# Fitting an antibody Fv to a DUF1918 protein

This site on a DUF1918 domain-containing protein from Micrococcaceae mixes two kinds of chemistry. Its strands expose hydrophobic side chains, while a neighbouring loop and short helix offer aspartates, histidine and serine. An antibody Fv has to cover the oily surface without leaving buried polar groups unpaired. All structures here are computed models, and the binding outcomes are predictions drawn from them, not measurements.

Target sequence: MPVDKNTVVHSCHELTAGDEIVARSMGSLVHRGRVAERVPDHGLFWIMDELSGGRRLLDMSDLEIVRVPSAAIPANTNTEQTAD

Starting Fv: VH: QVQLQQSDAELVKPGASVKISCKASGYDFSRSYMHWAKQKPEQGLEWIGYINAYNGNTKYNEKFKGKATLTADKSSSTAYMQLNSLTSEDSAVYFCKRGALPHWGQGTTLTVSS VL: DIQMTQSPASLSVSVGETVTITCRASENIGGVLAWYQQKQGKSPQLLVYAASTLADGVPSRFSGSGSGTQYSLKINSLQSEDFGSYYCQHAYSIPATFGGGTRLEIK

Predicted structure:
Amino acid sequence: MPVDKNTVVHSCHELTAGDEIVARSMGSLVHRGRVAERVPDHGLFWIMDELSGGRRLLDMSDLEIVRVPSAAIPANTNTEQTAD
Amino acid sequence: QVQLQQSDAELVKPGASVKISCKASGYDFSRSYMHWAKQKPEQGLEWIGYINAYNGNTKYNEKFKGKATLTADKSSSTAYMQLNSLTSEDSAVYFCKRGALPHWGQGTTLTVSS
Amino acid sequence: DIQMTQSPASLSVSVGETVTITCRASENIGGVLAWYQQKQGKSPQLLVYAASTLADGVPSRFSGSGSGTQYSLKINSLQSEDFGSYYCQHAYSIPATFGGGTRLEIK
């Protein structure tokens, strides 16, 4: 589900396929993309990386994950549309 | 700098319990998963399980359920693994590891000797 | 449990040669695979994750490839510091099983 405000995500269970996220390391933005799938309970998840268009595996252990509003981003990935 | 400092080597008798510590520094421990692995001398690695330090949730390799108990203390940024009912098969080096990234502890050698 | 079959178990090669180590998963692991190097008496060090993503600071002579159930680590132009043990591990499901390891010896 799209959100109206930036939300810091603390667990993979808070993410849903289609969520738009930015990842920060030590305060700096390092990745941006749309959640494609979660890896079961390992704190890992795939995004479709906005810059490359390819899949990137992120580890929540080392990154601050922020869910951001998706209103300005068309739903044009190869992943499933939101699971509503 | 990220560091994982494990407790010193242990020599224990069969049937005893031991608690190995892994003190983290250089990152936000409370947002991280801590994994544990076992390596017998000159042998391969076995994944034991993890703890999510944010919420305390754990997952275990079925082989280690009942043998290992994982806990975390946010206030000291320290993860713990308790091993119970020790036998000679538990003699190994045990590593803590931060998530999927390259930060492993130095290892703790456990020797169980009758 | 997903079994990781790693081969060869050991290998003796000369500096400058090219080496390929393989891991086969008993089920599709979706590219959620890491390669580690372990020097004797040391902790494992990450080389590759997500099957083909080189970890920071790892020399470009290392590369990973594969998908589904078949994965490989390749070392081009092998250096004397590359000897040691190599392990694959999946993190696709519980438990996160390691391969049996490959001991790489330099002639």

Numbering runs sequentially along each chain. Binder residues are marked heavy-chain or light-chain, and each step is made on the running best.

## Step 1: heavy-chain G56L and light-chain A91P

Heavy-chain G56 in CDR-H2 has no stable contact with the target, and light-chain A91 in CDR-L3 grazes target V39, H42 and L44. If the Fv is changed by G56L and A91P, it is predicted to bind less strongly. The model gives no reliable pose, so contacts cannot explain the loss, and neither change can be singled out. The starting design remains the running best.

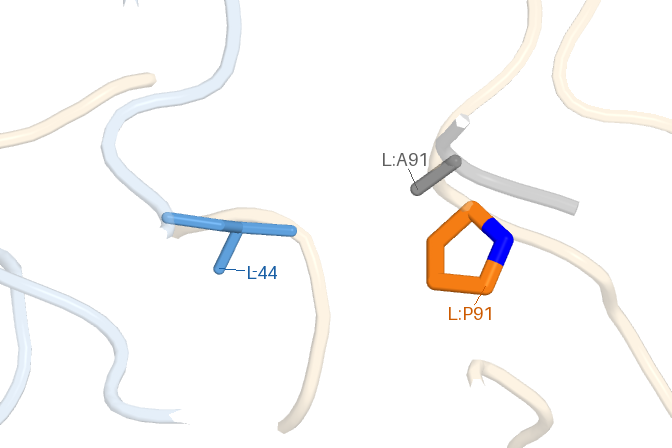
Light-chain A91P near target L44, with the old side chain gray, the new one orange and the target blue. These views use one predicted model apiece and draw its polar contacts as dashes; the text follows the consensus of the predictions, so the two can differ.

## Step 2: heavy-chain P102S

Heavy-chain P102 in CDR-H3 makes no lasting target contact. If we introduce P102S, what we see is much tighter predicted binding. The serine has no consistent partner in this model either, so direct contacts do not account for the gain. Removing proline's backbone constraint may let the loop settle better. The change is carried forward.

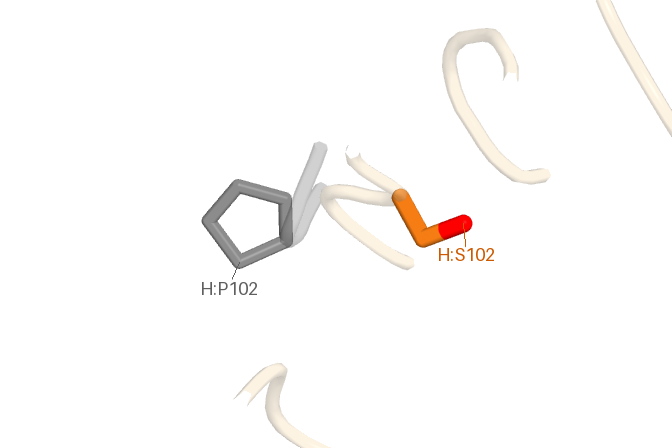
Heavy-chain P102S, with no target residue near enough to draw.

## Step 3: light-chain A91W

In the running best, light-chain A91 rests against target H42. What A91W does is boost predicted binding. The tryptophan meets both H42 and L44 of the target. Heavy-chain L101 also gains contact with target L44 and L57, and light-chain A50 with target W46. The large ring probably fills space beside the hydrophobic patch and helps seat the neighbouring loops. This change is kept.

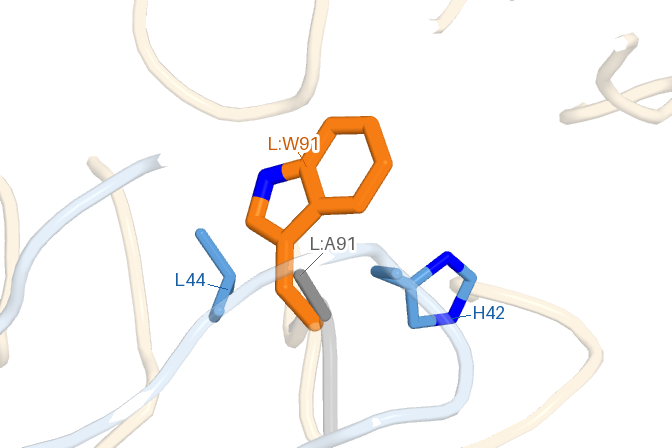
Light-chain A91W with target H42 and L44.

## Step 4: light-chain W91N

Light-chain W91 lies against target H42 and L44. Following W91N, predicted affinity decreases relative to the running best. Asparagine keeps H42 but loses L44. Contacts also lapse between heavy-chain R31 and target E64, heavy-chain L101 and target D59, and light-chain V32 and target V39. A small polar side chain seems unable to replace the ring's broad surface, and tryptophan stays.

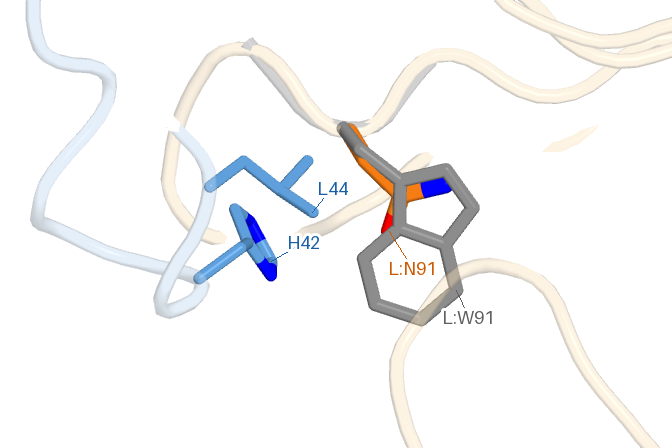
Light-chain W91N with target H42 and L44.

## Step 5: heavy-chain R98P

Heavy-chain R98 in CDR-H3 sits against the target helix, hydrogen bonding to the S61 backbone and forming a salt bridge with D62. With R98P, the Fv is expected to bind less strongly. Proline makes a backbone hydrogen bond to S61, but the salt bridge disappears and heavy-chain L101 leaves target L57. Losing the charge pair is a likely cause, and arginine is retained.

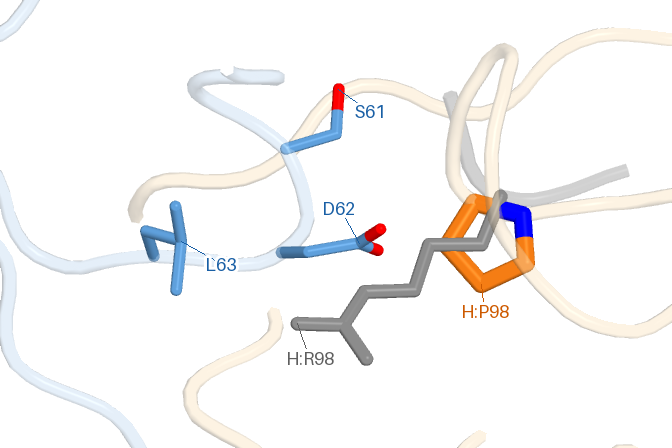
Heavy-chain R98P with target S61, D62 and L63.

## Step 6: heavy-chain S32D

Heavy-chain S32 in CDR-H1 nestles against target S61 and hydrogen bonds to its backbone. If we introduce S32D, the model shows far looser binding. Aspartate only brushes S61, and the bond is gone. It probably cannot replace the hydroxyl as a donor, and it brings negative charge toward an acidic surface. Serine stays.

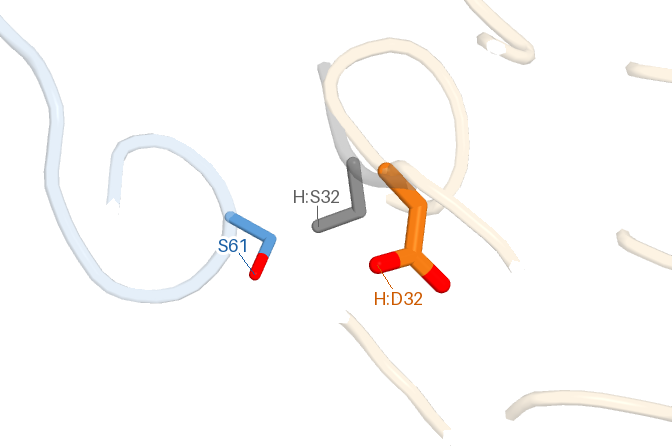
Heavy-chain S32D with target S61.

## Step 7: light-chain G30Y

Light-chain G30 in CDR-L1 has only glancing contact with target W46 and R55. What G30Y does, basically, is leave predicted binding as it was. Tyrosine merely skims W46, which suggests that this position is too peripheral for the ring to bury much surface. The running best keeps glycine.

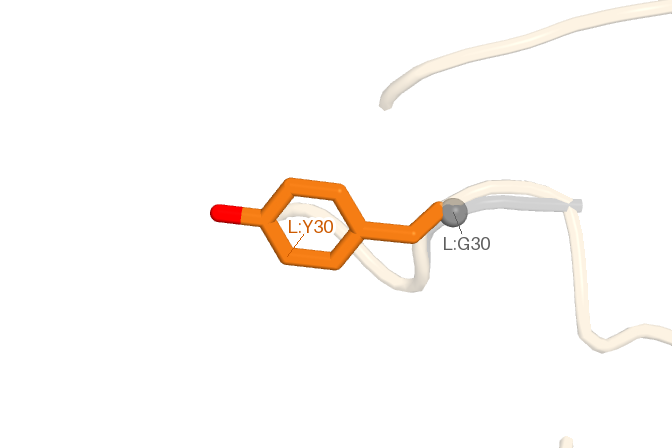
Light-chain G30Y, with no target residue near enough to draw.

## Step 8: heavy-chain R98N and light-chain V32I

Heavy-chain R98 holds target S61 and D62, while light-chain V32 in CDR-L1 leans on target V39 and W46. Computed affinity following R98N and V32I decreases. Isoleucine keeps valine's partners, but asparagine hardly reaches the helix, losing the hydrogen bond and salt bridge. That points to the missing arginine, as in step 5, although the paired changes are not separated. Neither is kept.

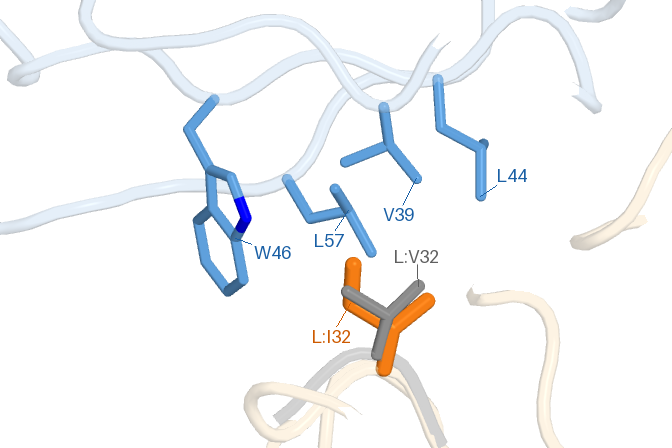
Light-chain V32I with target V39, L44, W46 and L57.

## Step 9: light-chain A96K

Light-chain A96 in CDR-L3 lightly touches target H42. If the Fv carries A96K, it is predicted to bind less strongly. Lysine presses on H42 and hydrogen bonds to it, heavy-chain Y50 also reaches H42, and light-chain Y92 meets target P40. However, H42 loses its packing with heavy-chain W47 and its bond to the light-chain S93 backbone, and heavy-chain L101 loses target L57. The long side chain appears to disrupt an existing pocket around the histidine. Alanine stays.

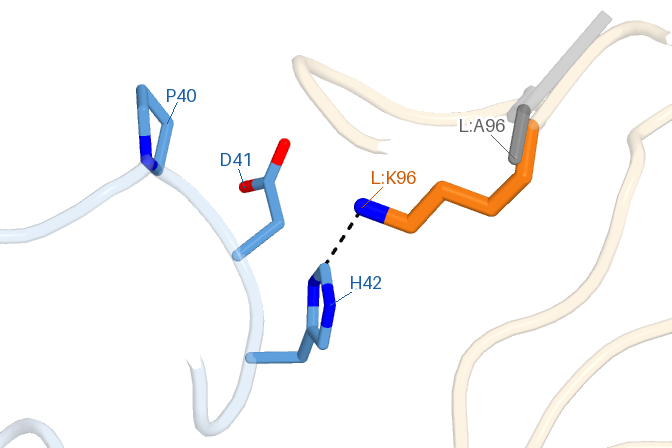
Light-chain A96K with target P40, D41 and H42.

## Step 10: heavy-chain S32E

Heavy-chain S32 still touches target S61 and bonds to its backbone. If we introduce S32E, we see much looser predicted binding. Glutamate remains against S61 but loses the hydrogen bond and places its charge near target D62. Light-chain V32 also parts from target W46. As with aspartate, a missing donor and charge repulsion are plausible causes. The change is dropped.

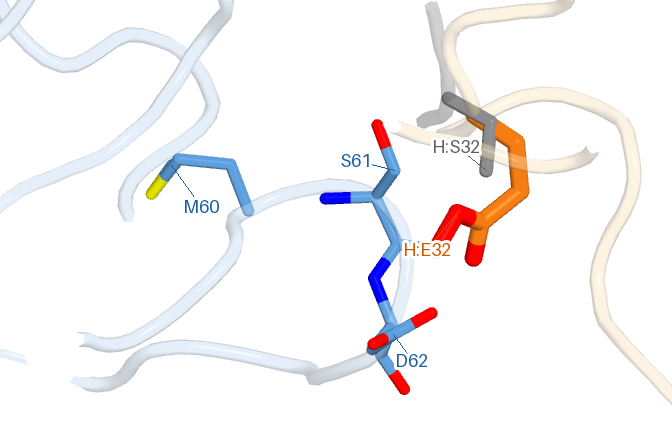
Heavy-chain S32E with target M60, S61 and D62.

## Step 11: heavy-chain Y54F

Heavy-chain Y54 in CDR-H2 rests on target H10. Y54F leaves modelled binding about where it was. Phenylalanine makes the same contact, suggesting that the hydroxyl adds little to what the ring provides. The running best keeps tyrosine.

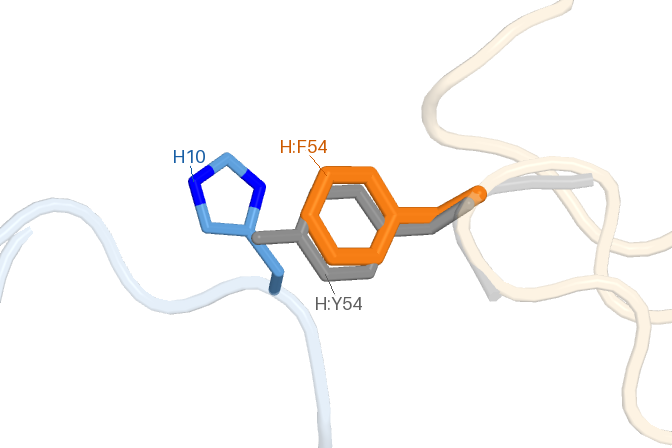
Heavy-chain Y54F with target H10.

## Step 12: heavy-chain G26R

Heavy-chain G26 in CDR-H1 just grazes target M26. Predicted affinity following G26R is roughly maintained. Arginine finds no stable partner and probably points into solvent, where its charge does little. The change is not carried forward.

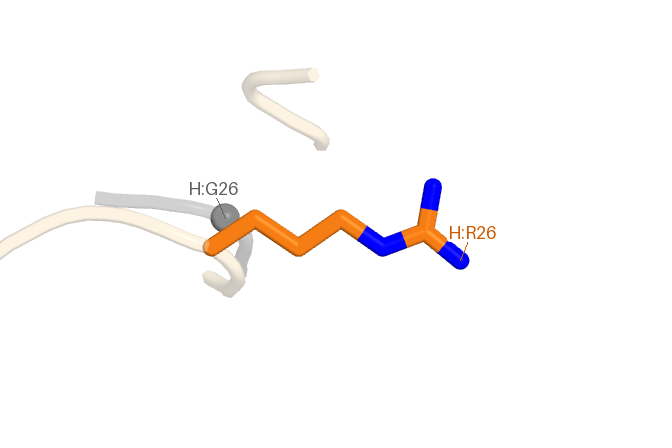
Heavy-chain G26R, with no target residue near enough to draw.

## Step 13: heavy-chain S102F

In the model of the current running best, heavy-chain S102 hydrogen bonds to target D62. If changed by S102F, the Fv is expected to bind less strongly. Phenylalanine lies against D62 without that bond, and heavy-chain L101 loses target L57. A bulky nonpolar ring is probably a poor neighbour for the carboxylate, and serine stays.

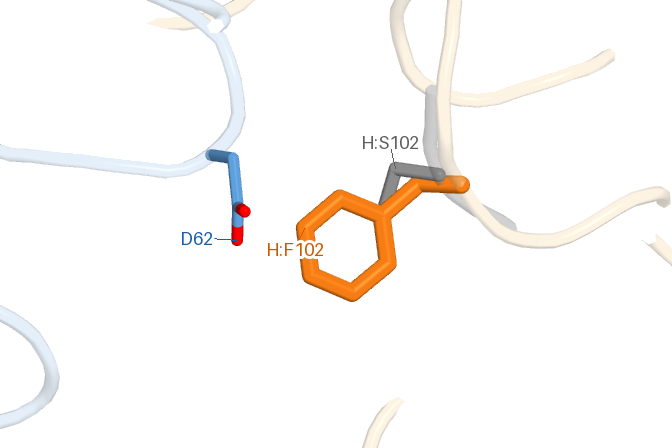
Heavy-chain S102F with target D62.

## Step 14: heavy-chain Y33R and light-chain Y92L

Heavy-chain Y33 in CDR-H1 covers target H42 and G43, and its backbone bonds to target S61. Light-chain Y92 in CDR-L3 only skirts target V39, D41 and H42. If we introduce Y33R and Y92L, what we see is tighter predicted binding.

Arginine keeps the H42 and S61 interactions, gives up G43, and hydrogen bonds to the D41 backbone. Leucine makes the same faint contacts as the tyrosine it replaces. Meanwhile, heavy-chain Y50 loses its bond to D41, and heavy-chain R31 and L101 lose target E64 and L57, respectively. Arginine may suit this acidic loop, but neither change is tested alone, so the gain belongs to the pair. Both are kept.

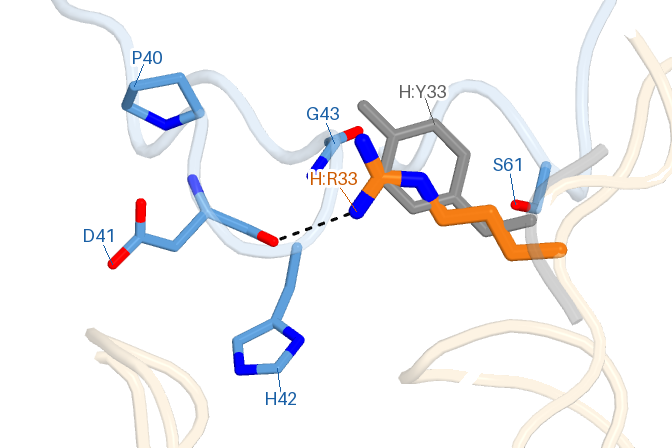
Heavy-chain Y33R with target P40, D41, H42, G43 and S61.

## Step 15: light-chain L92I

Light-chain L92 makes marginal contact with target V39, D41 and H42. What L92I does is leave predicted binding essentially unchanged. Isoleucine settles onto V39 while light-chain V32 lets go of it, so one contact seems to replace another. Leucine stays.

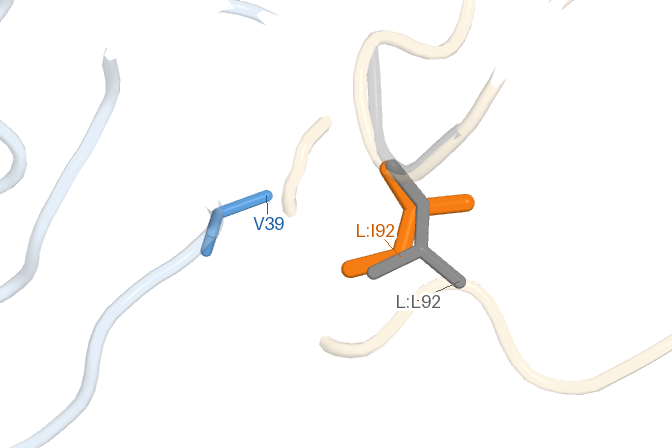
Light-chain L92I with target V39.

## Heavy-chain Y33R and P102S with light-chain A91W and Y92L

The overall best is the design from step 14. It is predicted to bind far more strongly than the starting Fv, and its interface is modelled with confidence.

Final Fv: VH: QVQLQQSDAELVKPGASVKISCKASGYDFSRSRMHWAKQKPEQGLEWIGYINAYNGNTKYNEKFKGKATLTADKSSSTAYMQLNSLTSEDSAVYFCKRGALSHWGQGTTLTVSS VL: DIQMTQSPASLSVSVGETVTITCRASENIGGVLAWYQQKQGKSPQLLVYAASTLADGVPSRFSGSGSGTQYSLKINSLQSEDFGSYYCQHWLSIPATFGGGTRLEIK

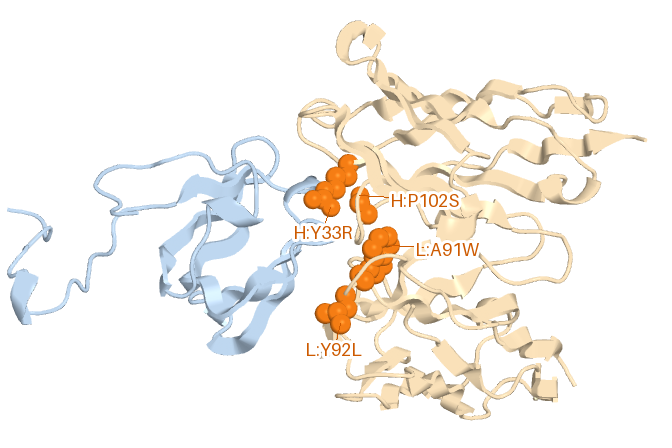
The final complex, with the target pale blue, the Fv pale orange and the changed side chains as orange spheres.

## What this target wants

At target S61 and D62, the predictions favor hydrogen bond donors and positive charge: serine at heavy-chain 32, arginine at heavy-chain 98, and serine over proline or phenylalanine at heavy-chain 102. The backbones of heavy-chain A100 and L101 bond to nearby target D59.

Around target H42, they favor a large aromatic at light-chain 91 and a small residue at light-chain 96, alongside heavy-chain W47 and light-chain S93. Heavy-chain R33 and light-chain L92 are supported as a pair. The target's hydrophobic strands are covered by nonpolar heavy-chain A100 and L101 and light-chain V32 and A50, while either tyrosine or phenylalanine serves at heavy-chain 54.

The predictions argue most strongly against acidic residues at heavy-chain 32. They also disfavor giving up heavy-chain R98 or crowding target H42 with lysine, and they show no clear benefit from the larger side chains tried at the rim, at heavy-chain 26 and light-chain 30.